Designing a minibinder against a Pseudomonas tail fiber assembly protein

The surface we are looking at is a stretch of exposed beta strand on a Pseudomonas tail fiber assembly protein, with a hydrophobic patch beside it and a polar corner nearby. A helical binder of 66 residues covers it.

The target is: MMKVSSARMPCWNDLAHTTLNLYVTFEETKESLGEIIFTASPNDPELHGRELFERAVALEFGNIAEPGGEMIKTNVLLQRAELTAVANSVIEKLQADVNILQDSVELEIATDKETAALATKKTSLSAWKKYRVLLSRVQEQEGFPTVVQWPEAPGE

The starting binder is: MKAEELKELAMKLSPKETAKIVKDNKITEETVIDVAKIFTEEGGLNSKSLGIVTFILKGVEYLDNQ

A model of the two together, with the target as the first chain:
Amino acid sequence: MMKVSSARMPCWNDLAHTTLNLYVTFEETKESLGEIIFTASPNDPELHGRELFERAVALEFGNIAEPGGEMIKTNVLLQRAELTAVANSVIEKLQADVNILQDSVELEIATDKETAALATKKTSLSAWKKYRVLLSRVQEQEGFPTVVQWPEAPGE
Amino acid sequence: MKAEELKELAMKLSPKETAKIVKDNKITEETVIDVAKIFTEEGGLNSKSLGIVTFILKGVEYLDNQ
């Protein structure tokens, strides 16, 4: 929870107006970071982000600029990169788990619990790999970059 | 360790794992500020990335005061 000292120059990040950037100074970080470009969202897990979005939409900081075409494309590709990084991390952990469980089976020392866990982990691993493949194809979608159908991340 | 590397690790790792890396590599406040600059060049900080930067800054301050 951060306290906003000042905010200015809001700009939409997409044509659907789902998030916006603005120049923000937070009291907690003004000495270390100064003014930063902050992305405000109505779904921000922190109150300060949700409140900034509401205040910006109420035009407290002036008119909100529309995004340029290159900004729209850049932001979609950044989102893809972030989601891919998460998927890579999950896949790495699942692969390590599968490797250990597979070893127990190959050594003929697997418990019934380990055999069941192996099946579950392999299913999850496959689903996350599929998700990552679909992420890699986002720029090939007909609506890219203005309308993007984001694949849904697997459960856990 | 360079700021780009710290950013990538911090995005992947838990806060405890990140704190260990900060301690083991003697990460400085300057490096963490450079991480914030990288996020800014990538389109700005959101609450997640701001939280990451702030958490690491607090960790560096703690270690500097020991």

Every structure and outcome here comes from a computer prediction, with no laboratory measurement behind it.

In the starting model, the binder's loop residue Leu45 forms backbone hydrogen bonds with target Ile37 and Thr39 and rests its side chain on Ile36. Nearby, the backbone of binder Gly43 bonds to target Asn21, and Thr40, on helix 3, leans against target Ile37. From helix 4, Ser47 hydrogen-bonds to target Asp44 and His48, Leu50 meets target Met2, Phe26 and Phe38, and Val53 covers target Leu33. Each trial mutates the best binder so far, which we call the parent.

We begin with Leu45→Val/Leu50→Val/Thr54→Ala, which is predicted to be unfavorable for binding. Both leucines lie against hydrophobic target residues, while Thr54 only grazes the surface. The variant cannot be placed reliably, plausibly because valine is too short to fill the same spaces.

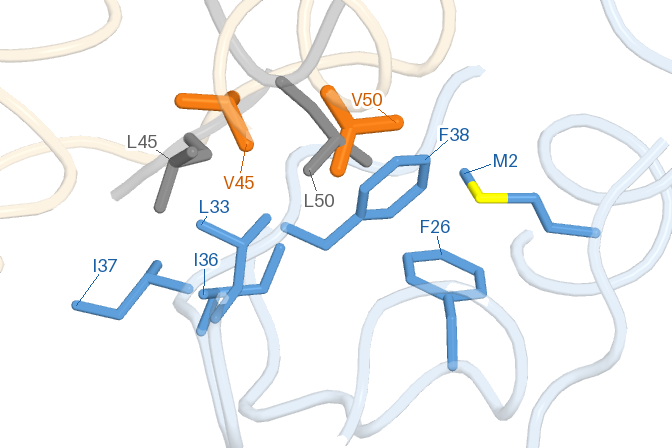
Leu50→Val and Leu45→Val near target Phe26, Ile36 and Phe38, with old side chains gray, new ones orange and target residues blue. The close-ups each come from a single predicted structure, whose polar contacts are dashed; the text follows the consensus of the predictions, so the two can differ.

The Gly44→Ile/Leu45→Ile/Leu50→Tyr form is predicted to grip the target far less tightly, and its position is uncertain. Two beta-branched residues may strain the loop that pairs with the target strand, and tyrosine may be too bulky for the site of Leu50.

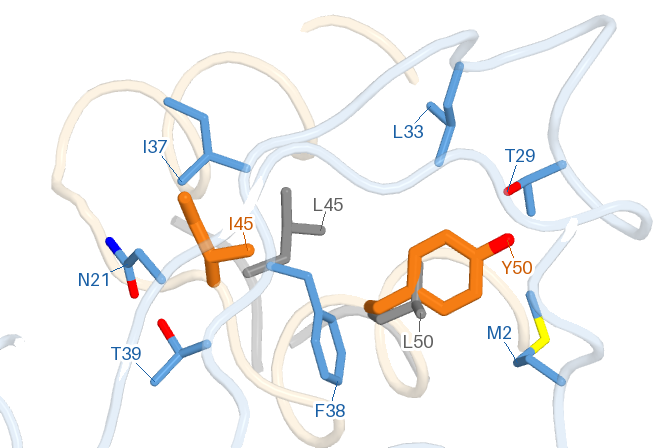
Leu50→Tyr and Leu45→Ile, laid onto the parent's pose, near target Met2, Ile37 and Phe38.

Following Ala36→Ser/Asn46→Thr, predicted binding is greatly enhanced, and this becomes the parent. Before and after, position 36 on helix 3 only brushes target Leu33, and position 46 in the loop only brushes target Phe38 and Thr39. These contacts do not explain the gain.

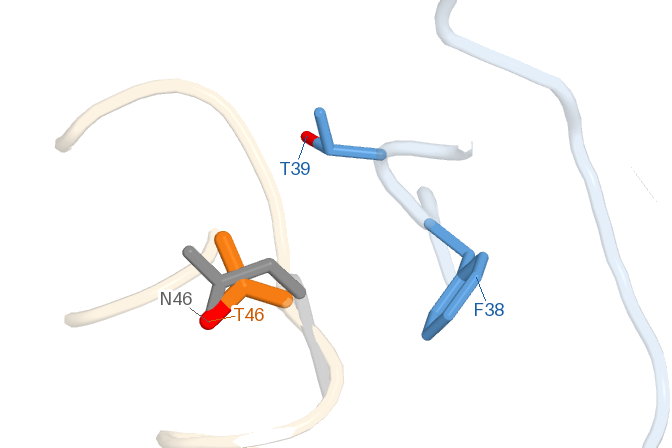
Asn46→Thr beside target Phe38 and Thr39.

Should we make Lys20→Arg/Glu30→Gln/Thr54→Ile, recognition is expected to deteriorate. Positions 20 and 30 have no lasting contact with the target. In this parent, Thr54 on helix 4 sits against target Met2, and isoleucine reaches Thr29 as well. That added contact leaves the loss unexplained, and we keep the parent.

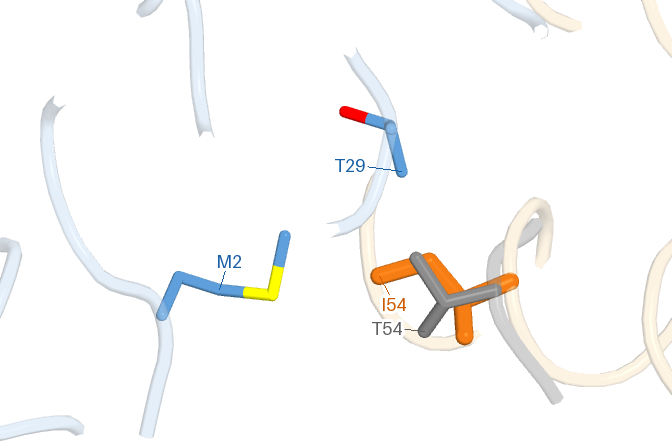
Thr54→Ile beside target Met2 and Thr29.

Following Ser36→Ala/Thr46→Asn/Thr54→Ile, the modelled complex is far less stable. Ile54 again reaches target Thr29, and the light contacts at 36 and 46 are unchanged. Undoing the earlier pair of mutations probably accounts for much of the loss.

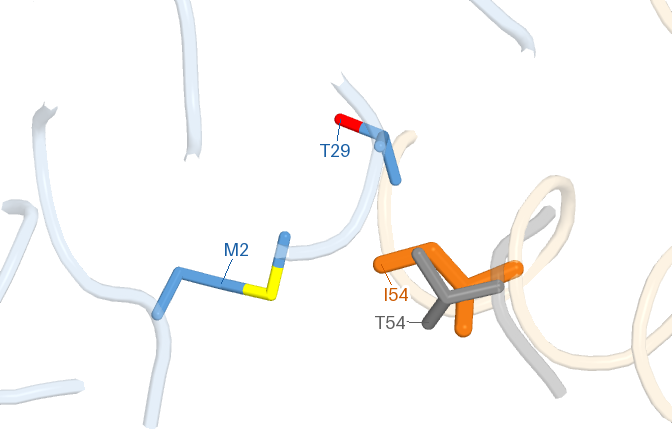
Thr54→Ile with target Met2 and Thr29.

Variant Leu9→Lys/Val32→Gly/Thr40→Gln behaves in the prediction as a severely compromised binder, with no dependable placement. Of the original residues, only Thr40 contacts the target, at Ile37. A charge replacing leucine in helix 1 and a glycine within helix 3 could damage the binder's own fold, so we cannot judge the glutamine separately.

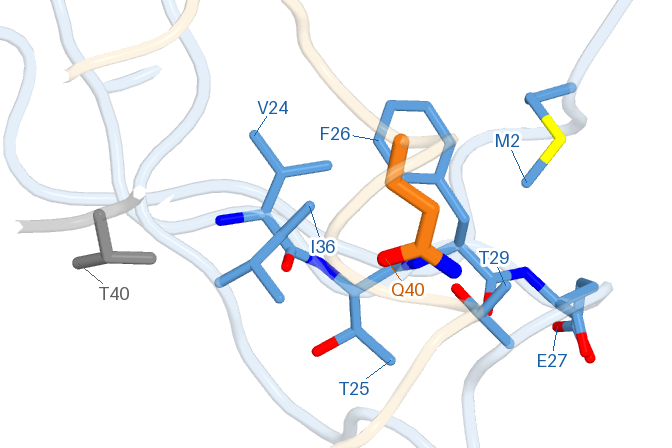
Thr40→Gln, laid onto the parent's pose, with target Phe26, Thr29 and Ile36.

Ile33→Gln/Ser36→Met/Gly44→Leu is computed to be strongly unfavorable. Position 33 loses its faint contact, but Met36 now lies against target Leu33 and Ile36, and the Leu44 backbone bonds to target Thr39. Despite further new contacts nearby, the binder loses the bonds from Gly43 to target Asn21 and from Leu45 to target Ile37, along with the packing of Val53. The loop seems to shift, giving up more than it gains.

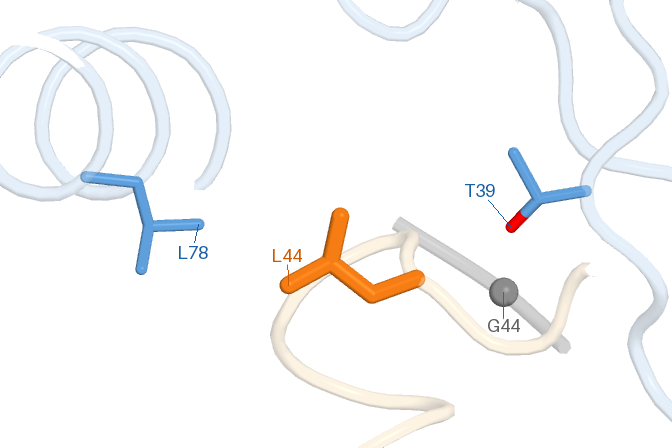
Gly44→Leu with target Thr39 and Leu78, the parent laid onto the variant's pose.

The Ile27→Val/Thr40→Tyr/Leu45→Ile form is predicted to hold the target much less tightly. Ile27 makes no steady contact, whereas Thr40 and Leu45 cover target Ile37 and Ile36. A large ring and a beta-branched side chain may fit poorly along that strand, though the model offers no trustworthy arrangement to inspect.

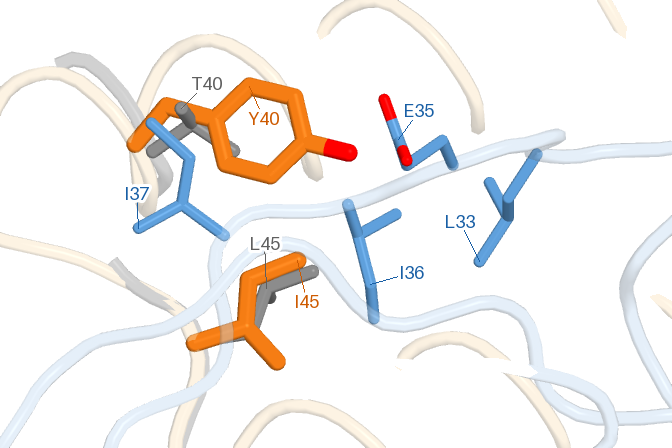
Leu45→Ile and Thr40→Tyr near target Leu33, Ile36 and Ile37.

Following Thr46→Asn/Ile56→Leu, predicted binding is essentially unaltered, and the parent stays. Either residue at 46 skims target Phe38 and Thr39, and position 56 remains off the interface. This suggests that Ser36 matters more than Thr46 in the earlier gain, unless Leu56 is compensating here.

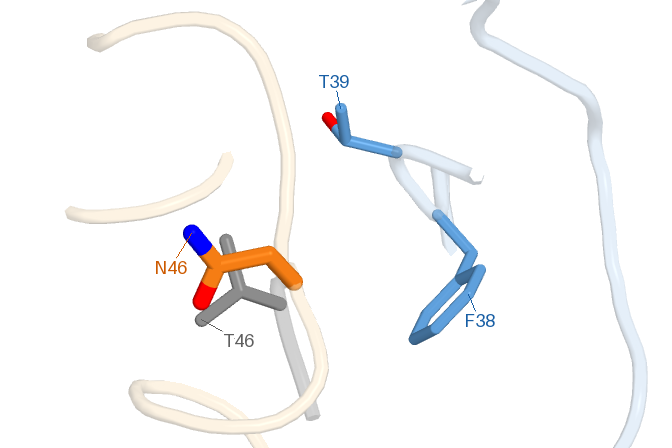
Thr46→Asn beside target Phe38 and Thr39.

Should we make Thr40→Trp/Gly44→Val, recognition is expected to deteriorate sharply. The binder finds no clear seat. Tryptophan may overfill the space beside target Ile37, and valine may prevent a backbone turn that glycine allows near target Asn21 and Thr39.

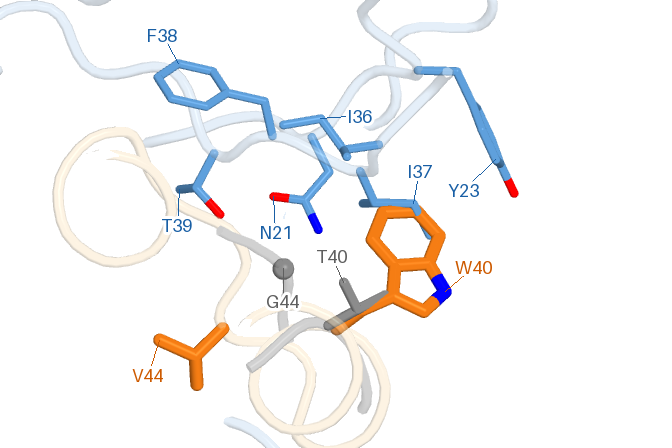
Thr40→Trp and Gly44→Val, laid onto the parent's pose, near target Asn21, Ile37 and Thr39.

Following Ile33→Ser/Thr40→Trp/Leu50→Met, the modelled complex is much less stable and its geometry unresolved. Tryptophan at 40 is again a suspect. But the parent's Leu50 nestles among target Met2, Phe26, Ile36 and Phe38, where flexible methionine may fit less snugly, and serine at 33 could weaken helix 3.

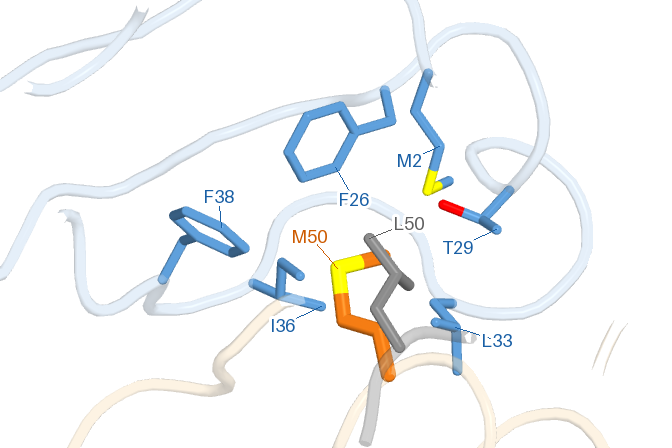
Leu50→Met among target Met2, Phe26, Ile36 and Phe38.

Variant Leu45→Gln/Ser47→His is predicted to be a much poorer binder, with no settled orientation. Glutamine puts a polar group where leucine covered target Ile36. Histidine is probably too large to reproduce the hydrogen bonds from serine to target Asp44 and His48.

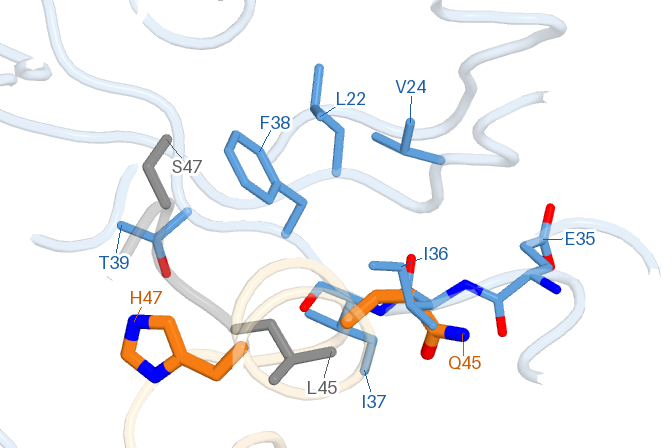
Ser47→His and Leu45→Gln, laid onto the parent's pose, with target Ile36, Ile37 and Phe38.

Ile33→Val/Gly43→Thr/Thr46→Tyr is computed to be highly unfavorable. Ile33 and Thr46 touch the target only lightly, but Gly43 supplies the backbone bond to target Asn21. Threonine there may distort the loop, although without a reliable structure we cannot separate the three mutations.

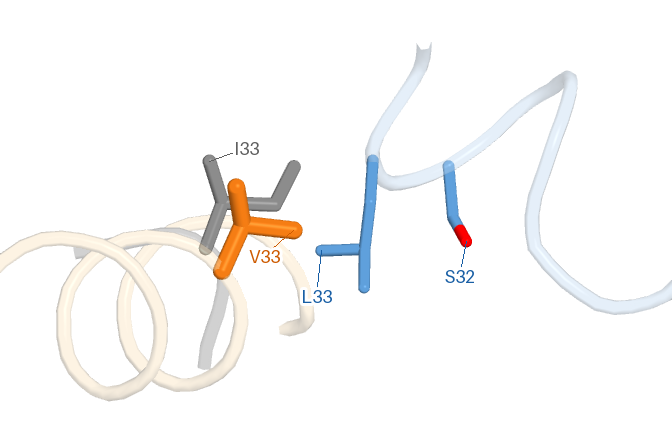
Ile33→Val, laid onto the parent's pose, beside target Ser32 and Leu33.

The Ser47→His/Val53→Met/Leu57→Tyr form is predicted to grip far less tightly. In the parent, Ser47 occupies the polar corner, while Val53 and Leu57 both rest on target Leu33. Enlarging all three may push helix 4 away, which would fit the lack of a convincing placement.

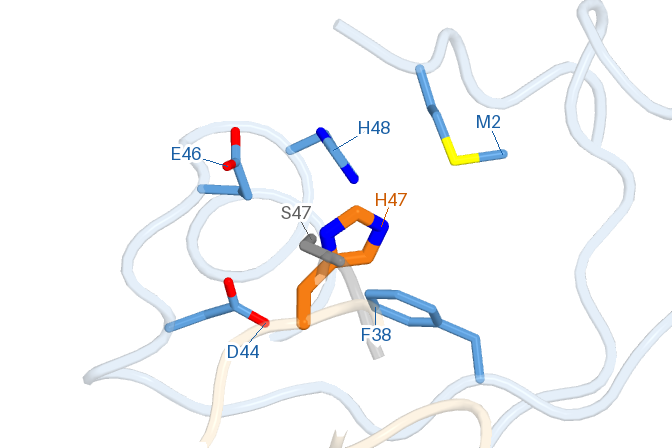
Ser47→His near target Asp44, Glu46 and His48.

Following Leu45→Ile/Thr46→Asn, predicted binding is greatly reduced. Ile45 keeps the backbone bonds and the contact with target Ile36, but binder Leu50 loses its own contact with that residue. Since Asn46 was tolerated earlier, isoleucine is the likelier cause. It matches leucine in size, so shape appears to matter here.

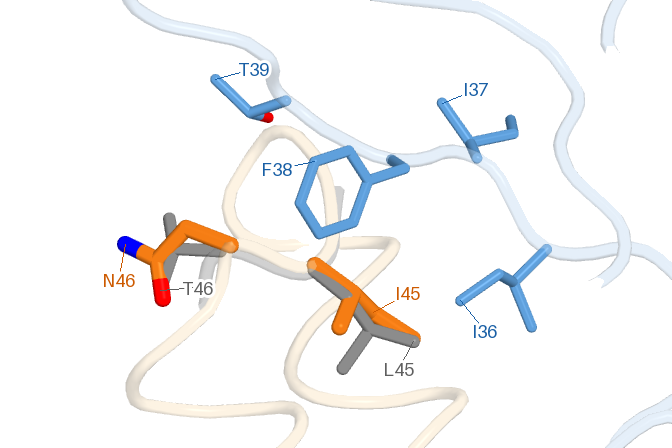
Leu45→Ile and Thr46→Asn along target Ile36, Ile37, Phe38 and Thr39.

Should we make Glu29→Arg/Thr40→Gln/Thr54→Ile, recognition is expected to improve, and all three pass into the new parent. Where threonine met only target Ile37, Gln40 lies across Ile36 and Ile37 and hydrogen-bonds to the Ile37 backbone. Arg29 grazes target Glu31 as well as Ser32, and Ile54 adds target Thr29, while binder Leu50 and Leu57 release target Met2 and Leu33, respectively.

An amide reaching an exposed strand backbone is an attractive explanation, but no variant isolates it. Gln40 and Ile54 both appeared in losing combinations, so the accompanying mutations matter.

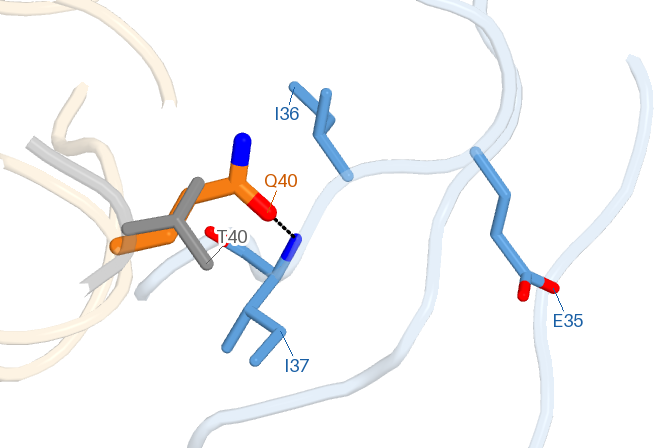
Thr40→Gln beside target Glu35, Ile36 and Ile37.

Following Gln40→Phe/Glu42→Ile/Leu45→Tyr, the modelled complex is far less stable and has no well-defined arrangement. Glu42 has no regular partner on the target. Phenylalanine cannot make the side-chain hydrogen bond of Gln40, and two aromatic rings probably crowd target Ile36 and Ile37.

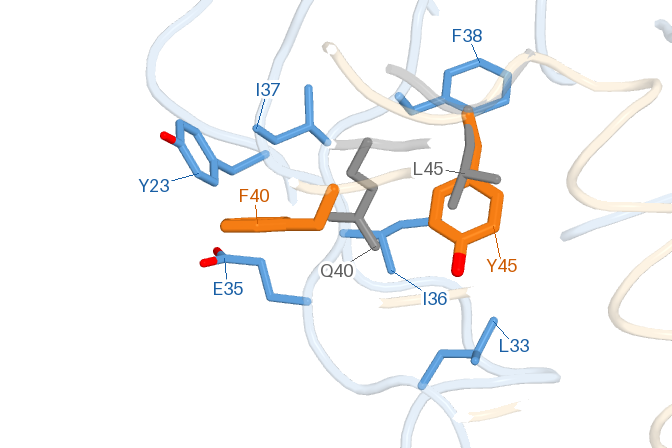
Leu45→Tyr and Gln40→Phe near target Tyr23, Ile36 and Ile37.

Variant Arg29→Lys/Gln40→Arg/Thr46→Asn behaves in the prediction as a much weaker binder. Contacts at 29 and 46 stay faint, and Leu50 regains target Met2. Arg40, however, only skims target Glu35, Ile36 and Ile37, so losing the packing and hydrogen bond of glutamine is the most plausible cause.

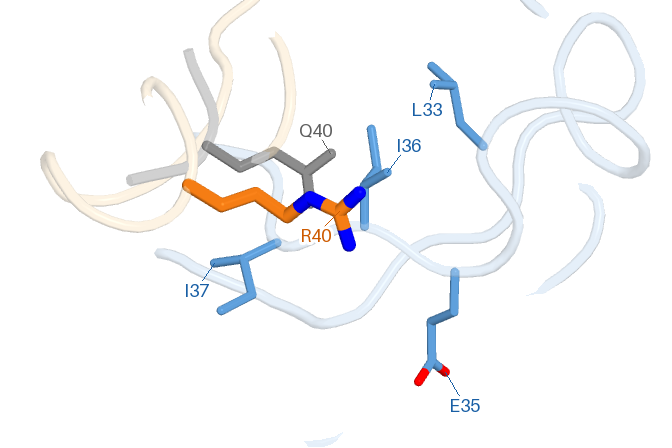
Gln40→Arg near target Glu35, Ile36 and Ile37.

The best design overall carries Glu29→Arg/Ala36→Ser/Thr40→Gln/Asn46→Thr/Thr54→Ile. It is predicted to bind far better than the starting design, with a confidently modelled interface.

Its sequence is: MKAEELKELAMKLSPKETAKIVKDNKITRETVIDVSKIFQEEGGLTSKSLGIVIFILKGVEYLDNQ

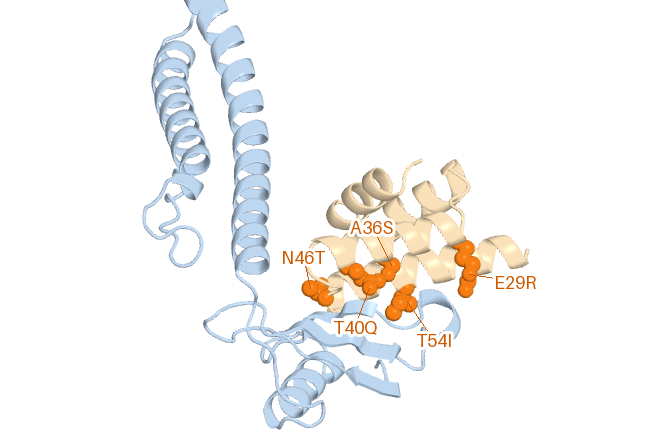
The final complex, with the target pale blue, the binder pale orange and side chains that differ from the start as orange spheres.

So what does this target want? The predictions favor a binder that hydrogen-bonds to its exposed strand, through the backbones of Gly43 and Leu45 and a slender, neutral glutamine at 40. On helix 4, they favor a small hydrogen-bonding serine at 47, facing target Asp44 and His48, and aliphatic side chains over the hydrophobic patch: Leu50, Val53 and, in the final combination, Ile54. They also favor Ser36 together with Thr46, for reasons the contacts do not reveal.

The cautions come from mutations made in groups, so each is an inference. The predictions disfavor aromatic rings or arginine at 40, replacing the loop glycines at 43 and 44, histidine at 47, and exchanging the leucines at 45 and 50, even for similar hydrophobic residues.